User: A methionine juts from one helix of my target, a bacterial NadR/Ttd14 AAA domain-containing protein, near a stretch rich in acidic residues. I have a 68-residue minibinder for this site.

Target: MSKVIINGPECSGKTTLCEYLVKKLDAGYIQEYPRIYLEMTDGRYDEEDLLIMAHDIYDLIDELDEDRLWIIDTNNIHIKIWYKYKYGSLPNDLSEMDTNSDAIHLLCSPDIPWEEDELRENPEDRDEIFDLYRKYMYEEEIKYHIVEGDNRLENTLAFLKGEYFKLEINKVTRNTMTFK

Starting binder: MTRAELRELAREAKRTLGAEGLFEFLEAVQPKKREAYRRGDWRLYNLYKRVVVGAFLAFNEKELEEAQ

The predicted pose of the binder on its target:
Amino acid sequence: MSKVIINGPECSGKTTLCEYLVKKLDAGYIQEYPRIYLEMTDGRYDEEDLLIMAHDIYDLIDELDEDRLWIIDTNNIHIKIWYKYKYGSLPNDLSEMDTNSDAIHLLCSPDIPWEEDELRENPEDRDEIFDLYRKYMYEEEIKYHIVEGDNRLENTLAFLKGEYFKLEINKVTRNTMTFK
Amino acid sequence: MTRAELRELAREAKRTLGAEGLFEFLEAVQPKKREAYRRGDWRLYNLYKRVVVGAFLAFNEKELEEAQ
Repeated sequence: MSKVIINGPECSGKTTLCEYLVKKLDAGYIQEYPRIYLEMTDGRYDEEDLLIMAHDIYDLIDELDEDRLWIIDTNNIHIKIWYKYKYGSLPNDLSEMDTNSDAIHLLCSPDIPWEEDELRENPEDRDEIFDLYRKYMYEEEIKYHIVEGDNRLENTLAFLKGEYFKLEINKVTRNTMTFK
Repeated sequence: MTRAELRELAREAKRTLGAEGLFEFLEAVQPKKREAYRRGDWRLYNLYKRVVVGAFLAFNEKELEEAQ
């Protein structure tokens, strides 16, 4: 089963990419949980909320049907970066939490225009947050593909089709035994 | 109640209450879950977490179709 994690700062085109990929690949979709969580708290949170969201996100991804492709908008990499950025360090509970490192990770570049949203903060932070994602993924040896440029949707789709083709070739499945 | 059973119950609740009703349900349960976490009542916290996860997955299932 393949999971595709969509990473990136606010206003980096994650939602548009998710919608495009879900449609083109007939995939399952998990929308950005922290956004929904914060809508319920009117944008207010403390450090325990980040820990709670991290546990929620782990369980959400753990519940996903394994015989299907999933496009997942945000995972615990986001929570770890957010916590460290805001509070300066990671508690052991969060530091040890799974980040789905065996999934396909996409990282959206903030090379598109900023759009206002009641939960979004500063447009200038996009570049800083993007660099924090790259730093985290490098330090944790998480492979990722950068989503950027004018043809980003089509290029990302082509990339994923190449990766999915490799995964299908590597499977030993009942389809091979039954239908050749 | 298993995770799968909770998810199926949440799907039925969505058919009855709609996506807005599920969101309101999540708004009611999330504070209780947060309080249980802060008290260290892990049994109650885990119960609420299973409910929230199931409800969110059901709430999530049709968002793309409704956007079109």

How does it sit?

Expert: Its second helix crosses that methionine, the target's Met40, and reaches the acidic stretch, while its third lies along the target's Leu60 and a neighboring strand. All structures and outcomes here are computed predictions, not experimental measurements. Each design is compared with the parent, the best one so far.

User: What happens on changing the binder's phenylalanine 23 to asparagine?

Expert: Phe23 rests against the target's Met40. The calculation strongly disfavors the swap. Asn23 finds no lasting partner, probably because a small polar amide cannot cover a greasy methionine as the ring does.

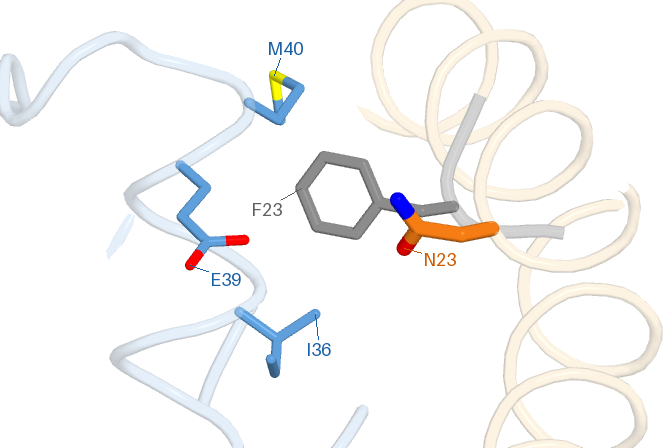
Phenylalanine 23 to asparagine near the target's Ile36, Glu39 and Met40, with old side chains gray, new ones orange and target residues blue. Throughout, dashed lines are the polar contacts of just the one model drawn; a bond that most other predictions lack is treated as absent in the text.

User: How about glutamate 27 to leucine with valine 53 to threonine?

Expert: Glu27 lies on the target's Met40, and Val53 on its Asp59 and Leu60. This pair is predicted to diminish binding. Leu27 still meets Met40, while Thr53 touches Leu60 and Glu63. A hydroxyl may suit the leucine's surface poorly, but either swap could be responsible.

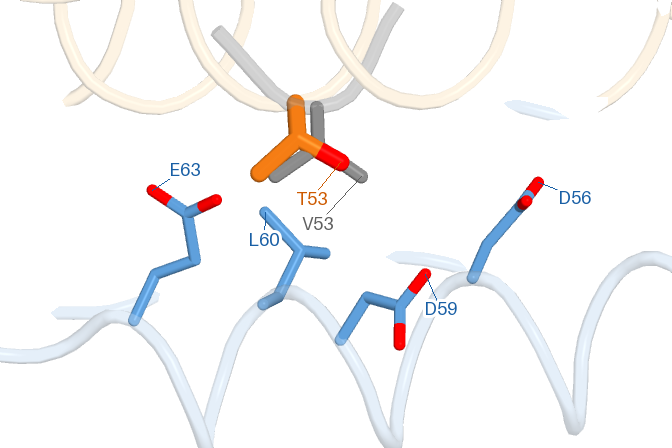
Valine 53 to threonine beside the target's Asp56, Asp59, Leu60 and Glu63.

User: And arginine 38 to lysine with phenylalanine 59 to leucine?

Expert: Arg38 forms salt bridges to the target's Asp46, Glu48 and Asp49, and Phe59 grazes its Gln31. Predicted binding is essentially unchanged. Lys38 keeps Asp46 and Glu48, and Leu59 makes no persistent contact. Retaining the positive charge may be enough for this acidic patch.

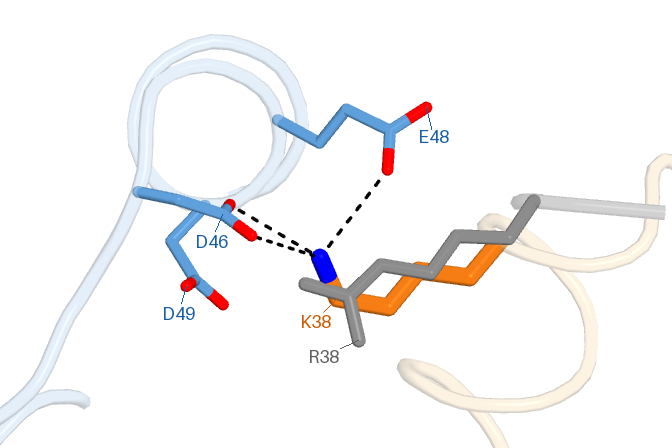
Arginine 38 to lysine at the target's Asp46, Glu48 and Asp49.

User: What about leucine 57 to isoleucine?

Expert: Leu57 sits against the target's Leu60 and Glu63. The swap is disfavored by the calculation. Ile57 keeps both and adds the target's Leu64, but the binder's Phe23 and Leu26 leave Met40. Branching next to the backbone may shift how the helices settle.

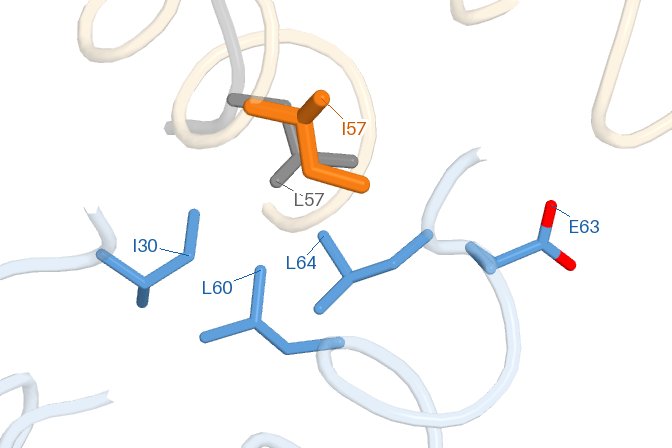
Leucine 57 to isoleucine among the target's Ile30, Leu60, Glu63 and Leu64.

User: What does phenylalanine 56 to leucine do?

Expert: Phe56 nestles among the target's Gln31, Tyr33, Ile36 and Leu60. Binding is predicted to diminish. Leu56 reaches only Tyr33 and Ile36, suggesting that it is too small to span this largely nonpolar hollow.

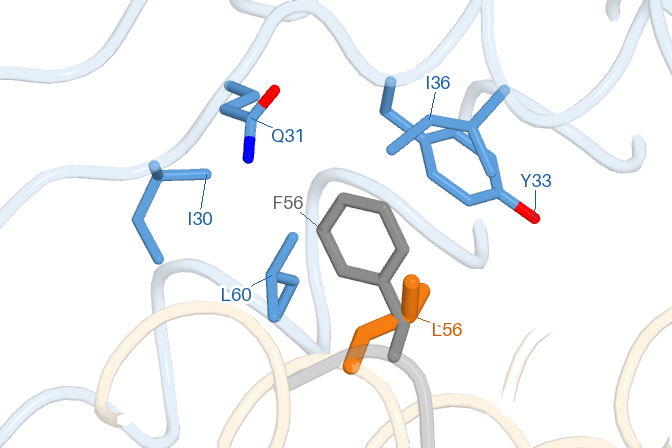
Phenylalanine 56 to leucine amid the target's Ile30, Gln31, Tyr33, Ile36 and Leu60.

User: Suppose I change phenylalanine 59 to asparagine and leucine 64 to glutamine?

Expert: Phe59 skims the target's Gln31, and the binder's Leu64 leans on the target's Val22 and Tyr29. The calculation disfavors the combination. Asn59 has no regular partner, and Gln64 trades that packing for a hydrogen bond to the backbone of the target's Ala27. Lost nonpolar contact may be the cost, though the swaps cannot be judged separately.

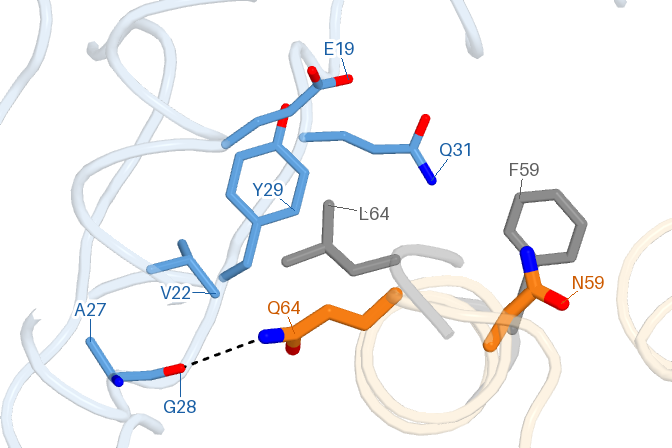
Leucine 64 to glutamine and phenylalanine 59 to asparagine, with the target's Val22, Ala27, Tyr29 and Gln31.

User: How does glutamate 27 to glutamine fare?

Expert: Glu27 touches the target's Met40. The calculation rates this about level with the parent. Gln27 makes the same contact, so the charge seems to matter little.

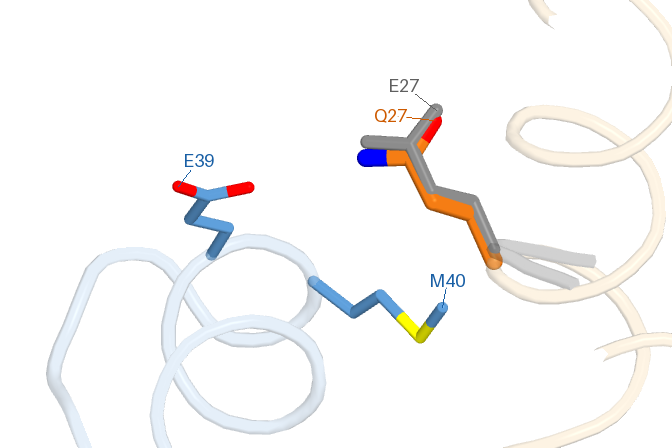
Glutamate 27 to glutamine by the target's Glu39 and Met40.

User: And phenylalanine 56 to tyrosine with asparagine 60 to threonine?

Expert: Phe56 fills the hollow by the target's Tyr33 and Ile36. Asn60 touches the target's Ile30 and hydrogen-bonds to the backbone of its Tyr29 and Gln31. Together the swaps are predicted to diminish binding. Tyr56 gains a bond to the Gln31 backbone but leaves Tyr33, while Thr60 keeps only Ile30. Losing the amide's hold on the backbone is a plausible cause, though the tyrosine may contribute.

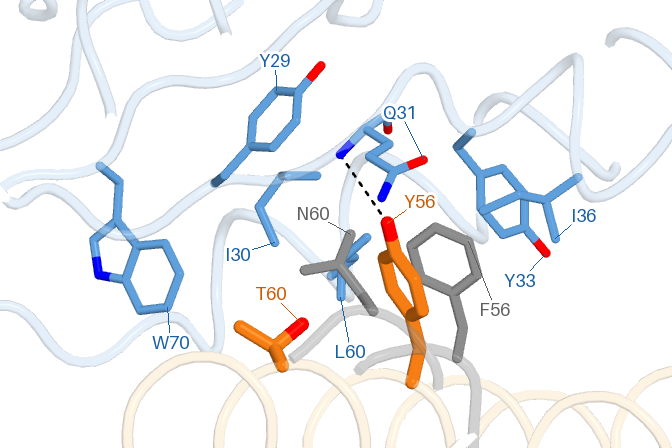
Phenylalanine 56 to tyrosine and asparagine 60 to threonine near the target's Tyr29, Ile30, Gln31, Tyr33 and Ile36.

User: What about leucine 26 to methionine?

Expert: Leu26 lies against the target's Met40. The swap is strongly favored by the calculation, and this design becomes the parent. Met26 itself only brushes Ile36 and Met40, but elsewhere the binder's Phe23 gains the target's Ile36, Phe56 gains Ile30, and Gln30 hydrogen-bonds to Tyr37. The flexible, unbranched chain may let its neighbors seat better, even as the binder's Arg3 loses salt bridges.

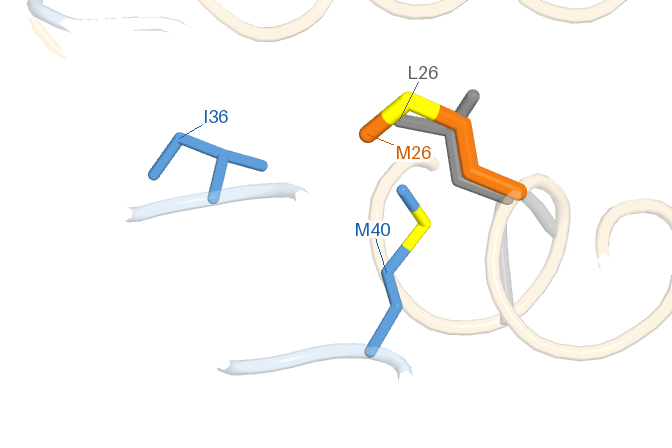
Leucine 26 to methionine beside the target's Ile36 and Met40.

User: On that parent, what of phenylalanine 59 to asparagine with leucine 64 to valine?

Expert: Phe59 now rests on the target's Ile36, and the binder's Leu64 on the target's Tyr29. This design is disfavored by the calculation. Neither replacement holds a contact, probably because both are too short, and their shares of the loss are unknown.

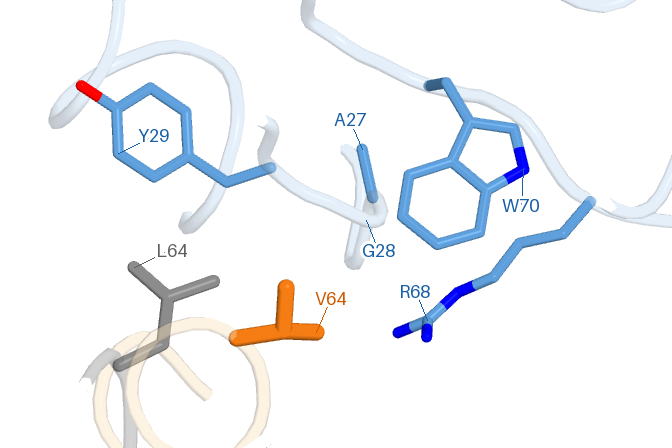
Leucine 64 to valine near the target's Ala27, Gly28 and Tyr29, with the old binder overlaid on the new pose.

User: How about glutamine 30 to asparagine with leucine 57 to isoleucine?

Expert: Gln30 hydrogen-bonds to the target's Tyr37 and lies against it and Met40. Leu57 now only grazes the target's Ile30, Leu60, Glu63 and Leu64. The prediction is for diminished binding. Asn30 retains just Met40, and Ile57 presses on Leu60 and Leu64. Isoleucine is a suspect, given its earlier result alone.

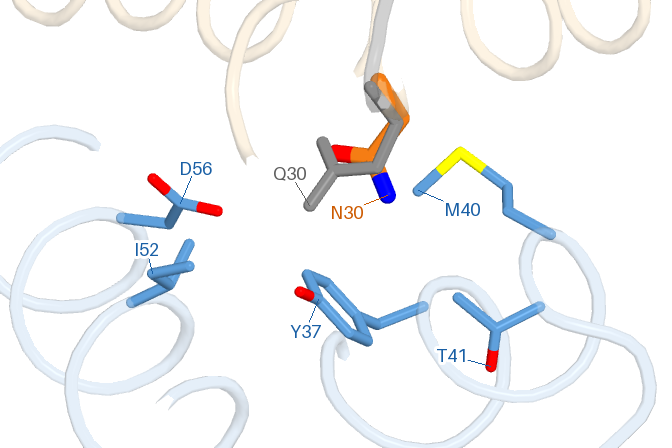
Glutamine 30 to asparagine near the target's Tyr37, Met40 and Thr41.

User: And arginine 3 to phenylalanine?

Expert: In this parent, Arg3 has no stable contact. The calculation disfavors the swap. Phe3 settles against the target's Asp59 and Glu63, acidic residues that likely suit a positive charge better than an oily ring.

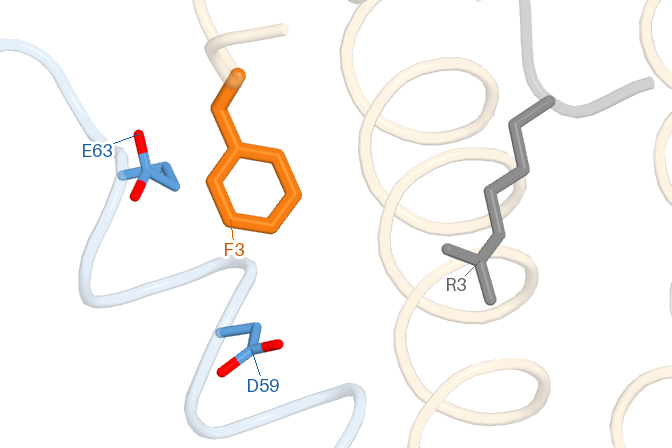
Arginine 3 to phenylalanine by the target's Asp59 and Glu63, with the old binder overlaid on the new pose.

User: What does asparagine 60 to phenylalanine do?

Expert: Asn60 bonds to the backbone of the target's Tyr29 and Gln31, and now to the Gln31 side chain, while touching Ile30. The swap is predicted to diminish binding sharply. Phe60 lies on Gln31 and Ile36, and the binder's Phe23 loses Ile36. The ring cannot replace the amide's hydrogen bonds, and its bulk probably disturbs nearby packing.

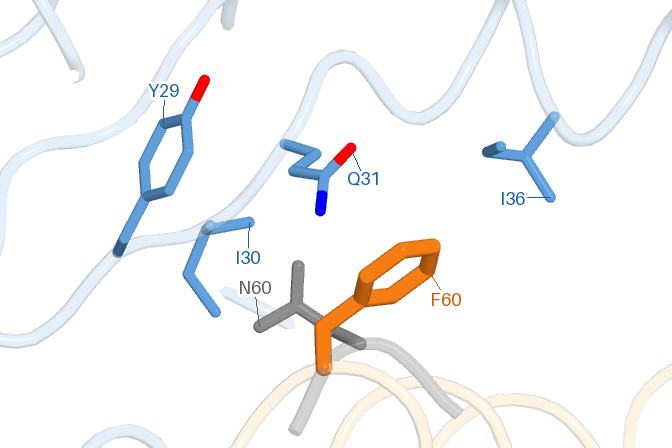
Asparagine 60 to phenylalanine at the target's Tyr29, Ile30, Gln31 and Ile36.

User: What about leucine 57 to isoleucine alone on this parent?

Expert: Leu57 lightly touches the target's Ile30, Leu60, Glu63 and Leu64. Here the calculation strongly disfavors the swap. Ile57 contacts only Leu60, the binder's Phe56 loses the target's Ile30, and the binder's Glu63 loses a hydrogen bond to the target's Gln31. Again, branching may unsettle the helix.

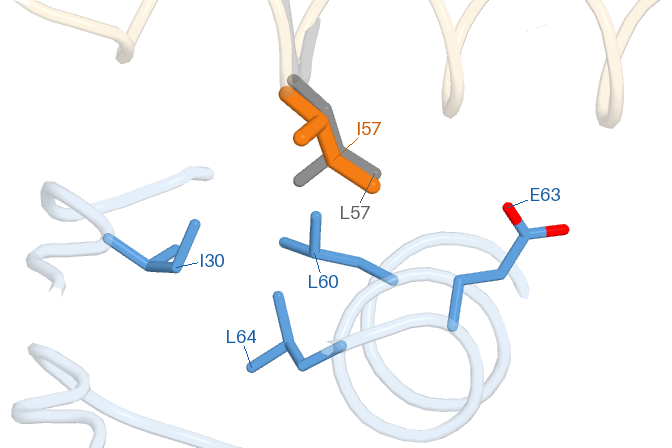
Leucine 57 to isoleucine with the target's Ile30, Leu60, Glu63 and Leu64.

User: And leucine 57 to lysine?

Expert: Starting from the same light contacts, predicted binding hardly moves. Lys57 also meets only the target's Leu60, and Phe56 again loses Ile30, so those changes do not explain isoleucine's penalty. Shape may be the difference, since lysine and leucine both fit helices readily and neither branches beside the backbone.

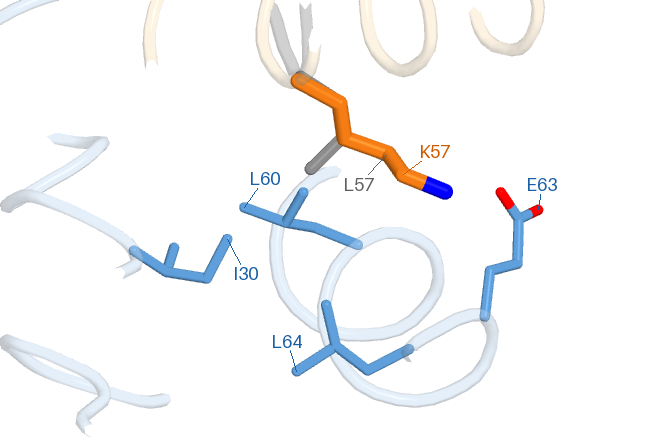
Leucine 57 to lysine with the target's Ile30, Leu60, Glu63 and Leu64.

User: How does arginine 7 to leucine with glutamine 30 to asparagine fare?

Expert: Arg7 has no consistent target contact, while Gln30 engages the target's Tyr37 and Met40. The pair is predicted to boost binding, and both swaps are kept. Leu7 also stays clear of the target, and Asn30 holds only Met40. The contacts do not explain the gain, and neither swap can be credited alone.

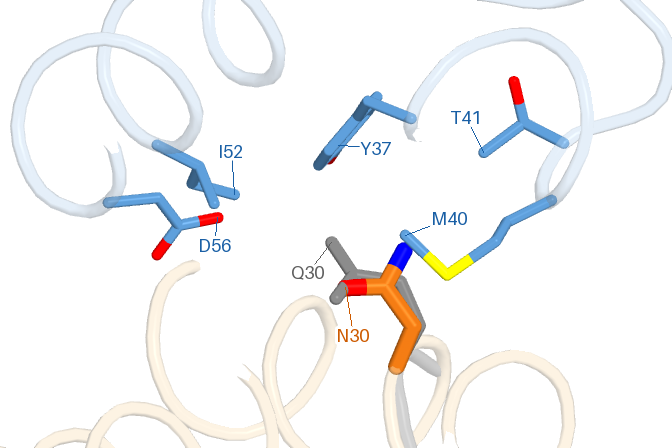
Glutamine 30 to asparagine beside the target's Tyr37, Met40 and Thr41.

User: Which design is best overall?

Expert: That one, carrying arginine 7 to leucine, leucine 26 to methionine and glutamine 30 to asparagine. The calculation favors it strongly over the start and is confident about its interface.

Final binder: MTRAELLELAREAKRTLGAEGLFEFMEAVNPKKREAYRRGDWRLYNLYKRVVVGAFLAFNEKELEEAQ

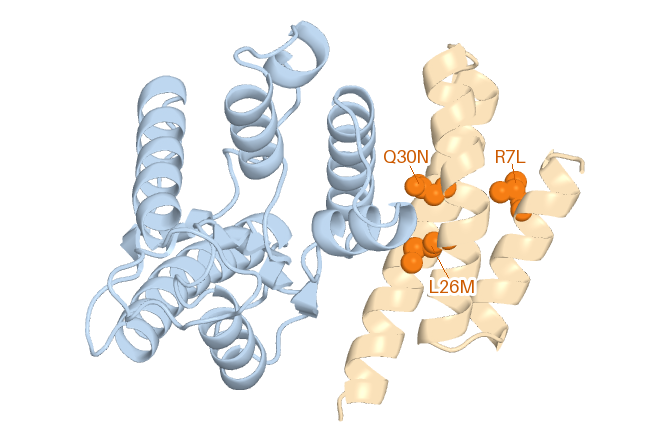
The whole final complex, target pale blue and binder pale orange, with side chains that differ from the start as orange spheres.

User: So what does this target want from a binder?

Expert: The predictions favor nonpolar cover for the target's Ile36 and Met40, supplied by the binder's Phe23 with a flexible Met26 nearby. They favor Phe56 in the hollow between the target's Tyr33 and Leu60, and the amide of Asn60 against the backbone of its Tyr29 and Gln31. Positive side chains at binder positions 33, 34, 38 and 49 meet the acidic surface. The binder's Val53, Phe59 and Leu64 add nonpolar packing, though the evidence for them comes from paired swaps.

The predictions argue against a small polar residue at binder position 23, leucine at 56, a ring at 3 or 60, and isoleucine at 57, where leucine or lysine is tolerated.